Target, a polyketide synthase dehydratase domain-containing protein from Gammaproteobacteria: MRFSIPPDHPSLPGHFPGRPVVPGVVVLEHVVAAIEALHGALPPLRLPQVKFVQPLLPGQEAEIVLDAQPAARRWRFRVLRGDVLVANGEVVAREVAA

Starting antibody Fv: VH: QVQLTESGPGLVAPSQSLSITCTVSGFLRNSRVLHWVRQPPGKGLEWLVVIAGYGPFSYNSALKSRLSISKDNSKSQVFLKMNSLQTDDTAMYYCARLYGMDYWGQGTTLTVSS VL: DIELTQSPATLSVTPGDSVSLSCRASQSVNSFLHWYQQKSHESPRLLIKYASELQSGIPSRFSGSGSGTDFTLSINSVETEDFGMYFCQQSNQLPLTFGGGTKLEIK

The two are predicted to dock like this:
């Protein structure tokens, strides 16, 4: 799945005047949305491991690559800008309370 | 209540382009993951594309070269654009939130005919 | 792409009968298999999610079972309102795919 953050995104004005950078939380929101696009609404999620390796600038296209372990409700993710790793980590769904 | 409403041109000639609009009414604080699905008359369902937030996008690979998605957050609208229409693109077009939150629009019919 | 094969294509029954509809996947979809009902001139309606979870507001005569590649939708004591089309759909991977459907009709 691919995404880009438009230059007028509401998260950018506080993220470095004159040098906008996509906040890490916005990148992670898109990772969660990619999981929901594939697997539907999930119980509350945890991110036990997240690494931000390179910045993502507004207008740059990024790709989310998921390696799913659906039985364990676990997803390993990578966020790529071309060949460049922007972020990687793991998302885990909490146990469902009925 | 959240409601999804599709609108489109109804009838279009072959080789032309179309834009179908999905309007989302009501408020959800949850993710705004939205799918487009079509159904030719008397046939099954075909998934076309998904959008979530400002992305990610994912397209049905068979149709990727002819599809584009855009949105207008100020009007709560998502636009499906399709180029190079053929008669076999004739179908009911739905926007939907799938599994977990099962919301479907009523659909809009597209007929591609001379 | 994951192909979903539904059988039978048509199932003719009398109200009160119990029936089972089959969906087979070309490769494992784990439990990411969902069932929809579609009545004439209506949008699809979710019945069962994640192979066996009954959607809120759906009558308990509907149930789902299976995992991996073989899935079943069961209807105990079919009612007249149950006639229509039934589709399975996988969300294990993109592209999302639907089965060809089973028509449930009155005998």
């Amino acid at each position: 799945m691919r995404f880009s953050i438009p230059p007028d995104h509401p998260s950018l004005p506080g993220h470095f005047p004159g040098r906008p950078v996509v906040p890490g939380v916005v990148v992670l929101e898109h990772v969660v949305a990619a999981i929901e696009a594939l697997h539907g609404a999930l119980p509350p999620l945890r991110l036990p491991q997240v690494k931000f390796v390179q910045p993502l600038l507004p207008g740059q296209e990024a790709e989310i690559v998921l390696d799913a372990q659906p039985a364990a409700r676990r997803w390993r993710f990578r966020v790529l800008r071309g060949d460049v790793l922007v972020a990687n980590g793991e998302v885990v769904a909490r146990e469902v309370a009925a | 209540q959240v409601q999804l409403t599709e609108s489109g041109p109804g009838l279009v000639a072959p080789s032309q382009s179309l834009s179908i609009t999905c309007t989302v009414s009501g408020f959800l604080r949850n993710s705004r993951v939205l799918h487009w699905v079509r159904q030719p008359p008397g046939k099954g369902l075909e998934w076309l594309v998904v959008i979530a937030g400002y992305g990610p996008f994912s397209y049905n690979s068979a149709l990727k070269s002819r599809l584009s998605i855009s949105k207008d957050n100020s009007k709560s609208q998502v636009f499906l654009k399709m180029n190079s229409l053929q008669t076999d693109d004739t179908a009911m077009y739905y926007c939907a939130r799938l599994y977990g939150m099962d919301y479907w629009g009523q659909g809009t019919t597209l007929t591609v005919s001379s | 792409d994951i192909e979903l094969t539904q059988s039978p294509a048509t199932l003719s029954v009398t109200p009160g009968d119990s029936v089972s509809l089959s969906c087979r996947a070309s490769q494992s979809v784990n439990s990411f298999l969902h069932w929809y009902q579609q009545k004439s001139h209506e949008s699809p309606r979710l019945l069962i999610k994640y192979a066996s979870e009954l959607q809120s507001g759906i009558p308990s005569r509907f149930s789902g079972s299976g995992s991996g590649t073989d899935f079943t939708l069961s209807i105990n004591s079919v009612e007249t309102e149950d006639f229509g089309m039934y589709f399975c759909q996988q969300s294990n991977q993109l592209p999302l795919t639907f089965g060809g459907g089973t028509k449930l009709e009155i005998k």

Residues are numbered sequentially along each chain. Binder residues are marked VH or VL, and unmarked residues belong to the target. Every structure and binding outcome described here was computed, not measured.

The site centred on a helical stretch from His30 to His39, flanked by Gly40, Pro70 and the strand residues Met1, Arg2 and Ile64. In the starting design, CDR-H2 lay against the strands and the His30 to Ala34 surface, while CDR-H3 and the VL loops gathered around Leu38 and His39. Each variant was compared with the parent, the best design up to that point.

The binder was first changed by VH Tyr99→Ala/VL Ser91→Asn/VL Asn92→Ser, and the predicted result was enhanced binding. In CDR-H3, VH Tyr99 had hydrogen-bonded to the Ala37 and Leu38 backbone and packed against Leu38, His39 and Gly40; alanine kept only the Leu38 packing. In CDR-L3, VL Asn91 preserved the serine's bond to the Leu38 backbone and added one from its own backbone to His39. VL position 92 remained marginal. Less bulk may have let CDR-L3 settle closer, though no replacement was tested alone. This variant became the parent.

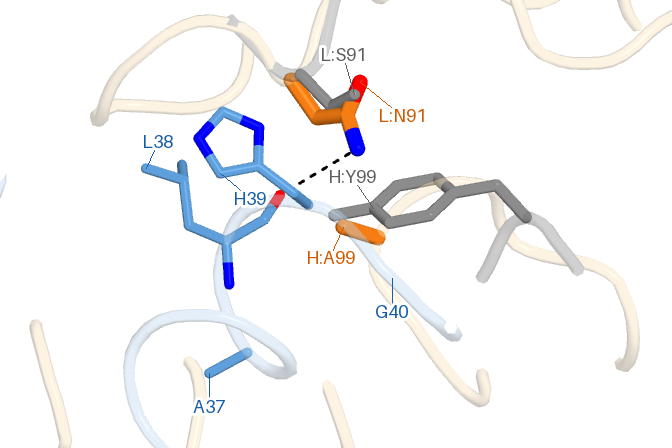
VH Tyr99→Ala and VL Ser91→Asn beside target Ala37 to Gly40, with the old binder overlaid on the new pose (old side chains gray, new orange, target blue). Each close-up shows one of several predicted models, with close polar atoms joined by dashes; the discussion ignores those that don't recur across predictions.

The VH Phe57→Lys/VL Leu94→Phe variant, modelled with the target, seemed no different as a binder and was not kept. In CDR-H2, VH Lys57 lost the ring's packing on Arg2 but retained the backbone-to-backbone hydrogen bond, which needs no particular side chain. VL Phe94 covered Met1 and Leu38 as leucine had, suggesting that either hydrophobe suited this patch.

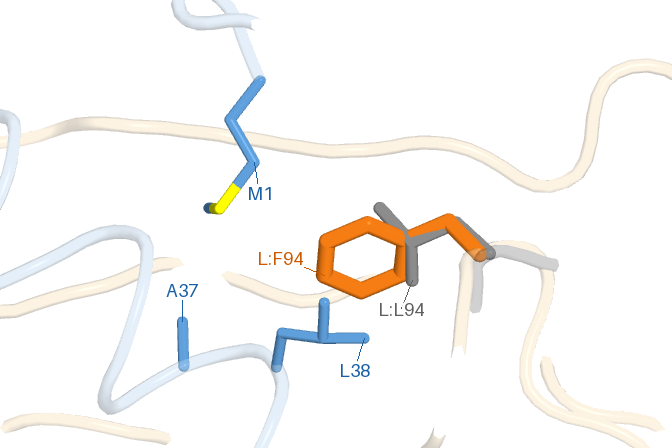
VL Leu94→Phe with target Met1, Ala37 and Leu38.

The VH Gly55→Pro/VL Ser92→Pro/VL Gln93→Leu variant showed far poorer predicted binding. All three original residues had only grazed the target, yet the variant could not be placed on it reliably. Proline restricts the backbone and removes an amide donor, so distortion of CDR-H2 or CDR-L3 was a plausible cause.

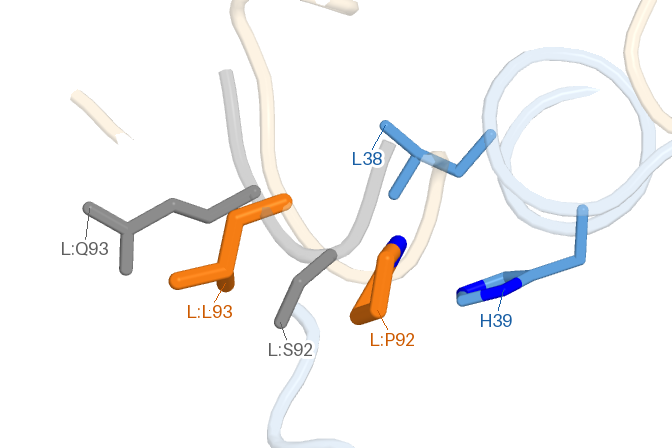
VL Ser92→Pro and VL Gln93→Leu near target Leu38 and His39.

Checked in silico, VL Tyr50→His/VL Asn91→Asp looked like a large downgrade. The tyrosine, in CDR-L2, had hydrogen-bonded to the His39 backbone, whereas histidine made no stable contact. VL Asp91 kept its backbone bond to His39 but merely packed against Leu38. Aspartate cannot donate to a backbone carbonyl as asparagine can, which probably explained the missing Leu38 bond.

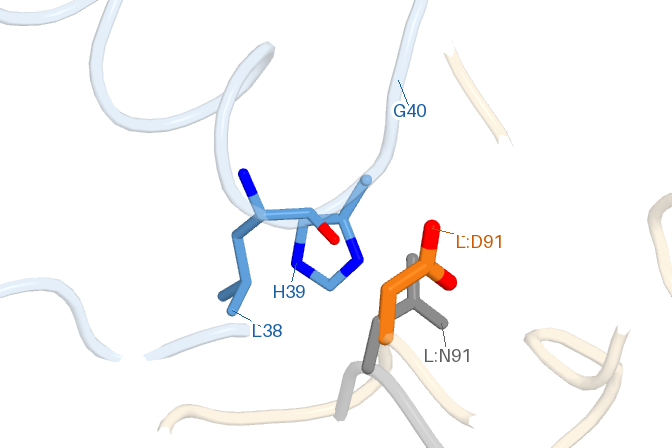
VL Asn91→Asp with target Leu38, His39 and Gly40.

With VH Pro56→Lys/VL Tyr50→Thr/VL Leu96→Asp, binding was predicted to be severely impaired, and no dependable complex emerged. VH Pro56 had sat in a largely nonpolar patch formed by Met1, His30, Ala33, Ala34 and Ile64, and VL Leu96 had lain at the edge of Leu38. Charges in these surroundings may have been costly to bury, and the tyrosine that bonded to His39 was also gone.

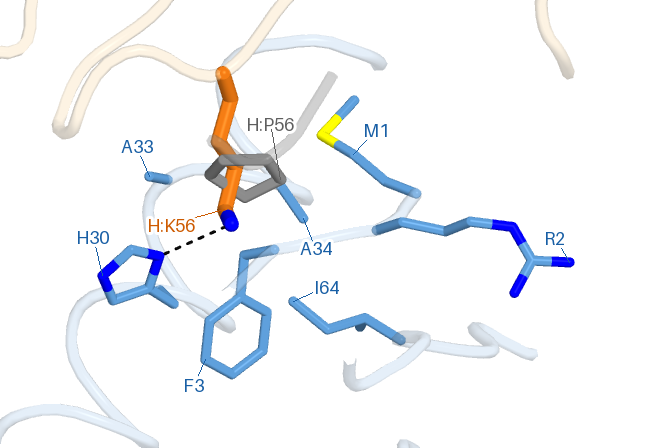
VH Pro56→Lys with target Met1 to Phe3, His30, Ala33, Ala34 and Ile64.

The modelled VH Pro56→Leu/VH Phe57→Tyr variant appeared to bind about as well as the parent. VH Leu56 reached Phe3 and kept Met1, Ala33 and Ala34, but gave up His30 and Ile64. VH Tyr57 retained both interactions with Arg2 and added a hydrogen bond to Glu61. These exchanges brought no net benefit, and the parent was retained.

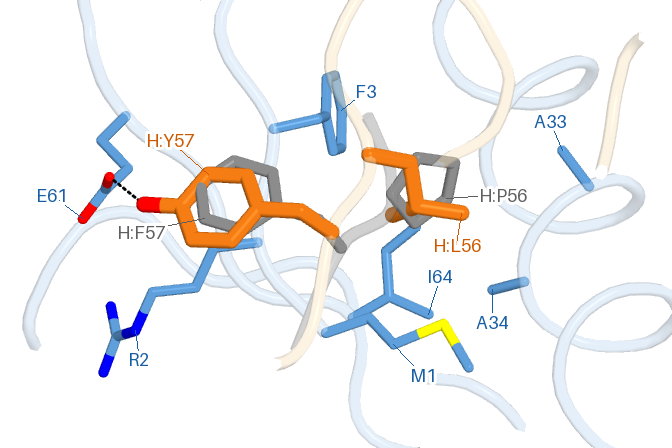
VH Pro56→Leu and VH Phe57→Tyr with target residues including Met1, Arg2, Phe3 and Glu61.

The VL Phe32→Val/VL Tyr50→Trp/VL Leu94→Ile variant showed much weaker computed binding. In CDR-L1, VL Phe32 had spanned His39 and Pro70, while the shorter valine reached only His39. VL Trp50 packed on both but lacked the tyrosine's bond to the His39 backbone, and VL Ile94 matched the leucine's contacts. The changes around His39 were therefore the likelier cause.

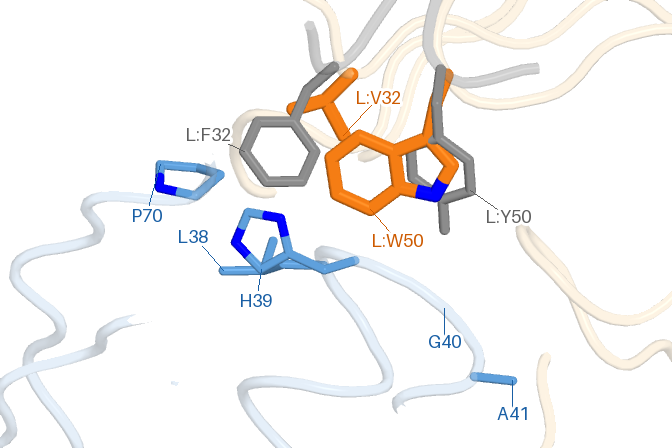
VL Tyr50→Trp and VL Phe32→Val with target Leu38 to Ala41 and Pro70.

In silico, VH Gly55→Glu/VH Ala99→Phe looked like a downgrade. VH Glu55 only brushed His30, while VH Phe99 added packing on His39 and Gly40. The binder shifted, however, and lost the contacts of VH Val33 with Ala37 and of VH Tyr54 with Pro6 and His9, while gaining others. The ring may have been accommodated at the expense of the overall fit.

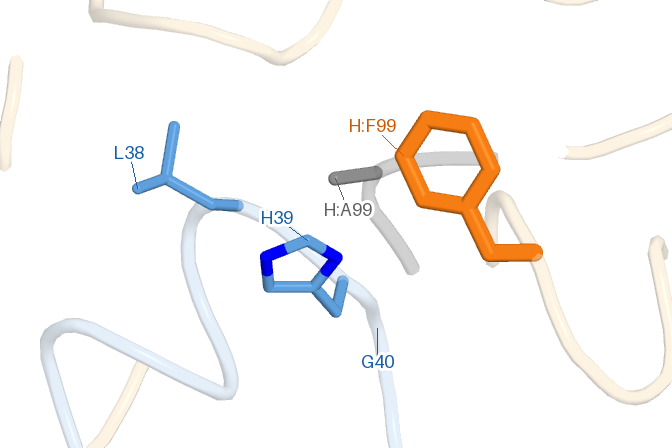
VH Ala99→Phe near target Leu38, His39 and Gly40, with the old binder overlaid on the new pose.

The binder was next changed by VH Phe57→Tyr/VL Phe32→Leu, and predicted binding declined. VH Tyr57 again bonded to Glu61, and VL Leu32 kept both His39 and Pro70. Elsewhere, VH Tyr54 left Pro6 and His9, and VH Pro56 left Ala34. Contacts at the replaced positions did not explain the decline.

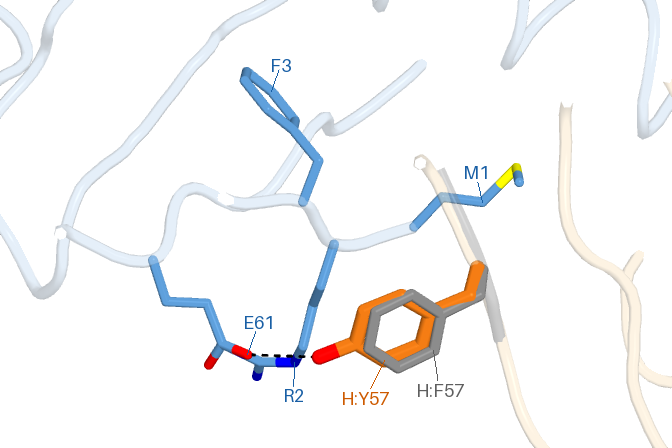
VH Phe57→Tyr with target Met1, Arg2, Phe3 and Glu61.

Modelled in complex, the VH Tyr54→Leu/VH Pro56→Leu variant seemed a stronger binder. VH Tyr54 had rested on Pro6 and His9; leucine instead packed against Glu29, His30 and Ala33 on the helix and bonded through its backbone to His30. VH Leu56 exchanged Ile64 for Phe3. VH Val50 and VH Ser58 gained Met1, and the VL Ser92 backbone bonded to His39. Since VH Leu56 had brought no gain alongside VH Tyr57, the benefit probably involved VH Leu54 or the two leucines together. This variant became the parent.

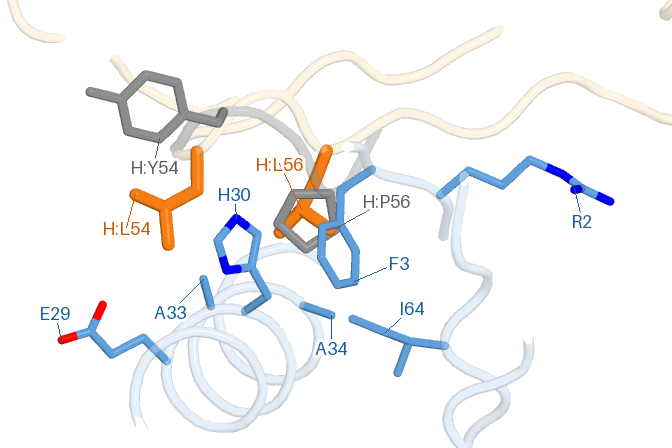
VH Tyr54→Leu and VH Pro56→Leu with target Arg2, Phe3, Glu29, His30, Ala33, Ala34 and Ile64.

The VH Ser58→Asp/VL Asn30→Thr/VL Asn91→Ser variant showed far poorer predicted binding. VH Asp58 still packed on Met1, putting a charge against a nonpolar side chain. VL Thr30 nearly lost the asparagine's contact with Pro70, and VL Ser91 bonded to Leu38 but no longer to His39. VH Leu54 also lost most of its hold on the helix, so the damage appeared to involve both chains.

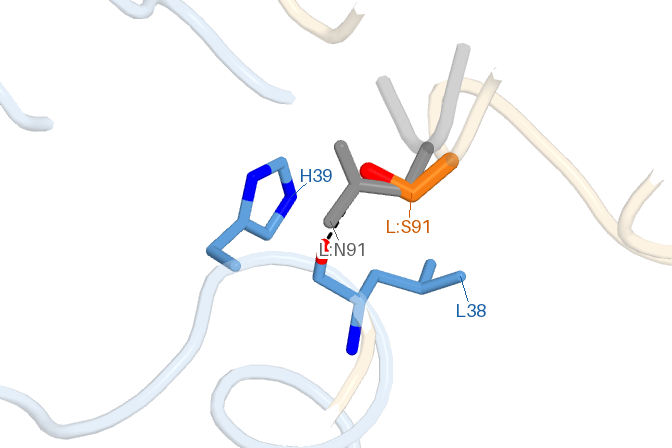
VL Asn91→Ser with target Leu38 and His39.

When modelled, VH Leu56→Pro/VH Ala99→Tyr/VL Asn30→Ser looked like a step down. The restored proline did not reach Ala33 or Ala34, and the short VL Ser30 hardly met Pro70. VH Tyr99 packed on Leu38 and Gly40, more than alanine had contributed, but did not recover its original hydrogen bonds. The added packing apparently failed to offset the losses.

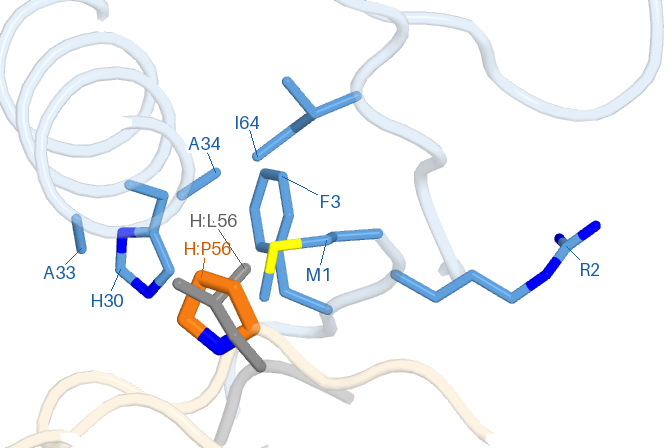
VH Leu56→Pro with target Met1 to Phe3, His30, Ala33, Ala34 and Ile64.

The replacements VL Asn30→His/VL Asn91→Gln had no net effect on predicted binding. VL His30 kept Pro70 and added a hydrogen bond to the Ala68 backbone. VL Gln91 preserved both of the asparagine's bonds and also packed on Leu38, consistent with either amide serving here. The extra contacts gave no advantage, and the parent stayed.

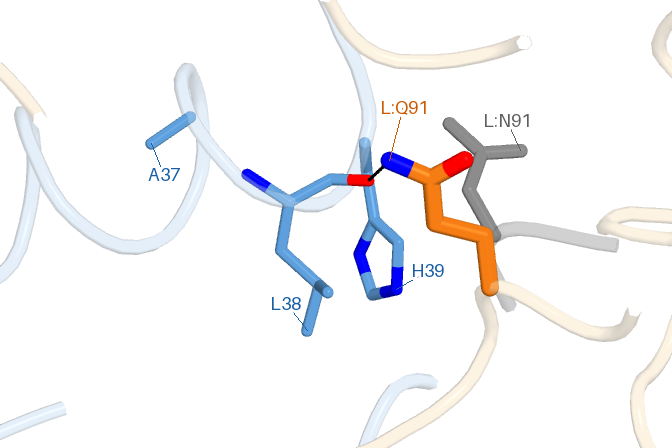
VL Asn91→Gln with target Ala37, Leu38 and His39.

The VL Tyr50→Ala/VL Asn91→Asp/VL Ser92→Ala variant seemed a much weaker binder in the modelled complex. All three positions lost their hydrogen bonds to His39, VL Asp91 also lost the bond to Leu38, and VL Phe32 slipped off Pro70. The loss of this polar network probably accounted for the result.

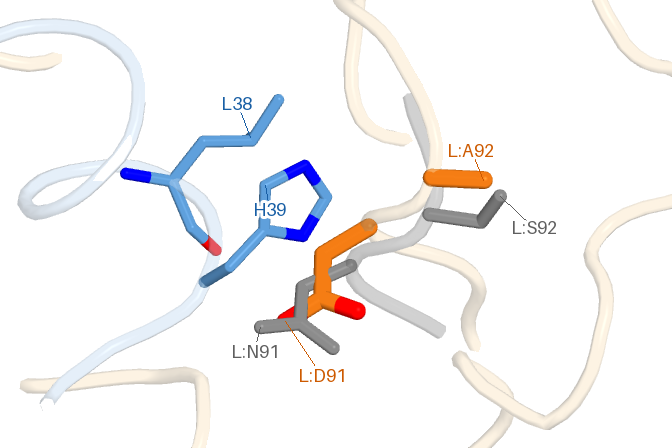
VL Asn91→Asp and VL Ser92→Ala with target Leu38 and His39.

The VL Phe32→Gln/VL Leu94→Met variant showed sharply reduced computed binding. VL Gln32 gained a hydrogen bond to His39 but lost Pro70, while VL Met94 kept Leu38 and added Met1. The backbone bonds from VL Asn91 and VL Ser92 to His39 both disappeared. One new polar contact seemed a poor substitute for a ring that may have helped hold His39 in place.

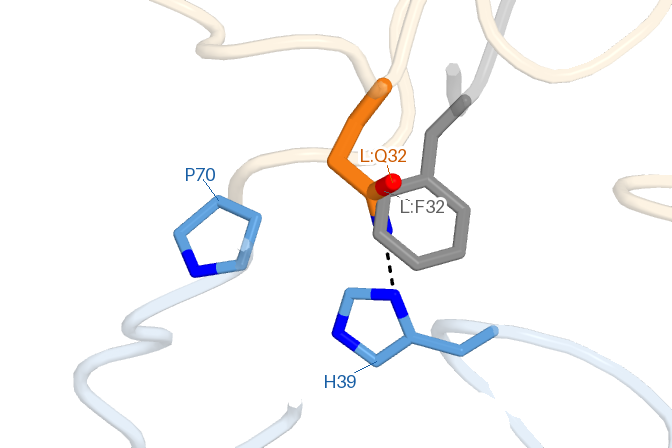
VL Phe32→Gln with target His39 and Pro70.

Checked in silico, VH Leu98→Gly/VL Ser92→Asn looked like an upgrade. Neither leucine nor glycine at this CDR-H3 position touched the target consistently, and VL Asn92 made the same backbone bond to His39 as serine. The contacts thus did not explain the gain, although glycine may have relieved crowding or freed the loop. This variant became the parent.

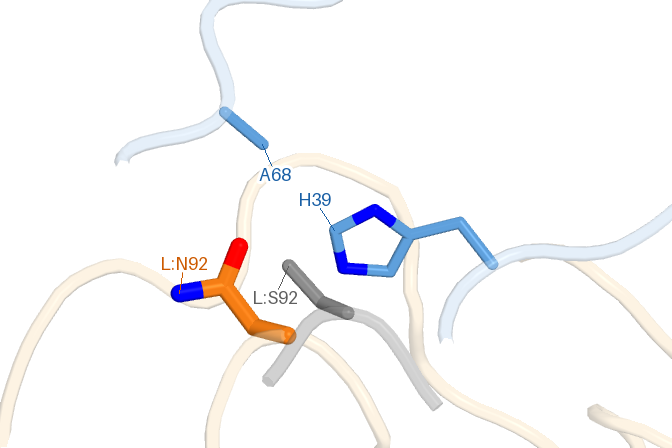
VL Ser92→Asn with target His39 and Ala68.

With VL Phe32→Leu/VL Tyr50→His/VL Asn92→Gln, predicted binding was essentially unchanged, and the parent was retained. VL Leu32 kept His39 and Pro70, VL His50 lost steady contact, and VL Gln92 bonded to the Ala68 backbone instead of His39. VL Asn91 also lost its His39 bond. The new Ala68 bond may have compensated; in any case, VL Tyr50 was dispensable in this combination.

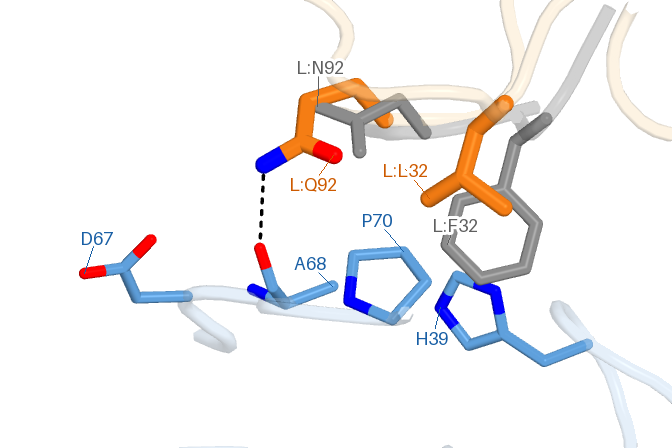
VL Phe32→Leu and VL Asn92→Gln with target His39, Asp67, Ala68 and Pro70.

The best design overall was the VH Leu98→Gly/VL Ser92→Asn variant, which had a confidently modelled interface and was predicted to bind far better than the starting Fv. VL position 92 had returned to asparagine, leaving the net replacements VH Tyr54→Leu/VH Pro56→Leu/VH Leu98→Gly/VH Tyr99→Ala/VL Ser91→Asn.

Final sequence: VH: QVQLTESGPGLVAPSQSLSITCTVSGFLRNSRVLHWVRQPPGKGLEWLVVIAGLGLFSYNSALKSRLSISKDNSKSQVFLKMNSLQTDDTAMYYCARGAGMDYWGQGTTLTVSS VL: DIELTQSPATLSVTPGDSVSLSCRASQSVNSFLHWYQQKSHESPRLLIKYASELQSGIPSRFSGSGSGTDFTLSINSVETEDFGMYFCQQNNQLPLTFGGGTKLEIK

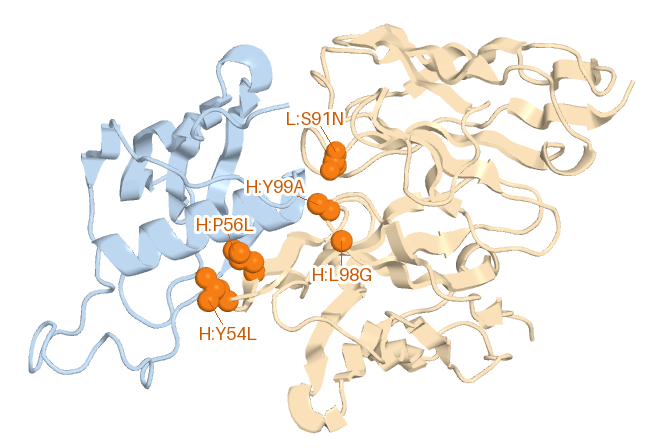
The final complex, with the target pale blue, the binder pale orange and side chains that differ from the start as orange spheres.

Overall, the predictions favored two areas of contact. On the VH side, they favored leucines at positions 54 and 56 against Met1, Phe3 and the Glu29 to Ala34 helix surface, with the position 57 backbone paired to Arg2 and small residues at 98 and 99. On the VL side, they favored an amide at position 91 bonding to the Leu38 backbone, backbone bonds from 91 and 92 to His39, and a hydrophobe at 94 over Met1 and Leu38. VL position 32 was best served by a nonpolar side chain long enough to span His39 and Pro70, VL position 30 by one that reached Pro70, and VL position 50 usually by tyrosine.

The predictions disfavored acidic residues at VL 91, charges beside the nonpolar patches, new prolines at VH 55 or VL 92, and aromatic rings at VH 99, although each was tested only alongside other replacements. Extra hydrogen bonds to Glu61 or Ala68 did not accompany any predicted gain.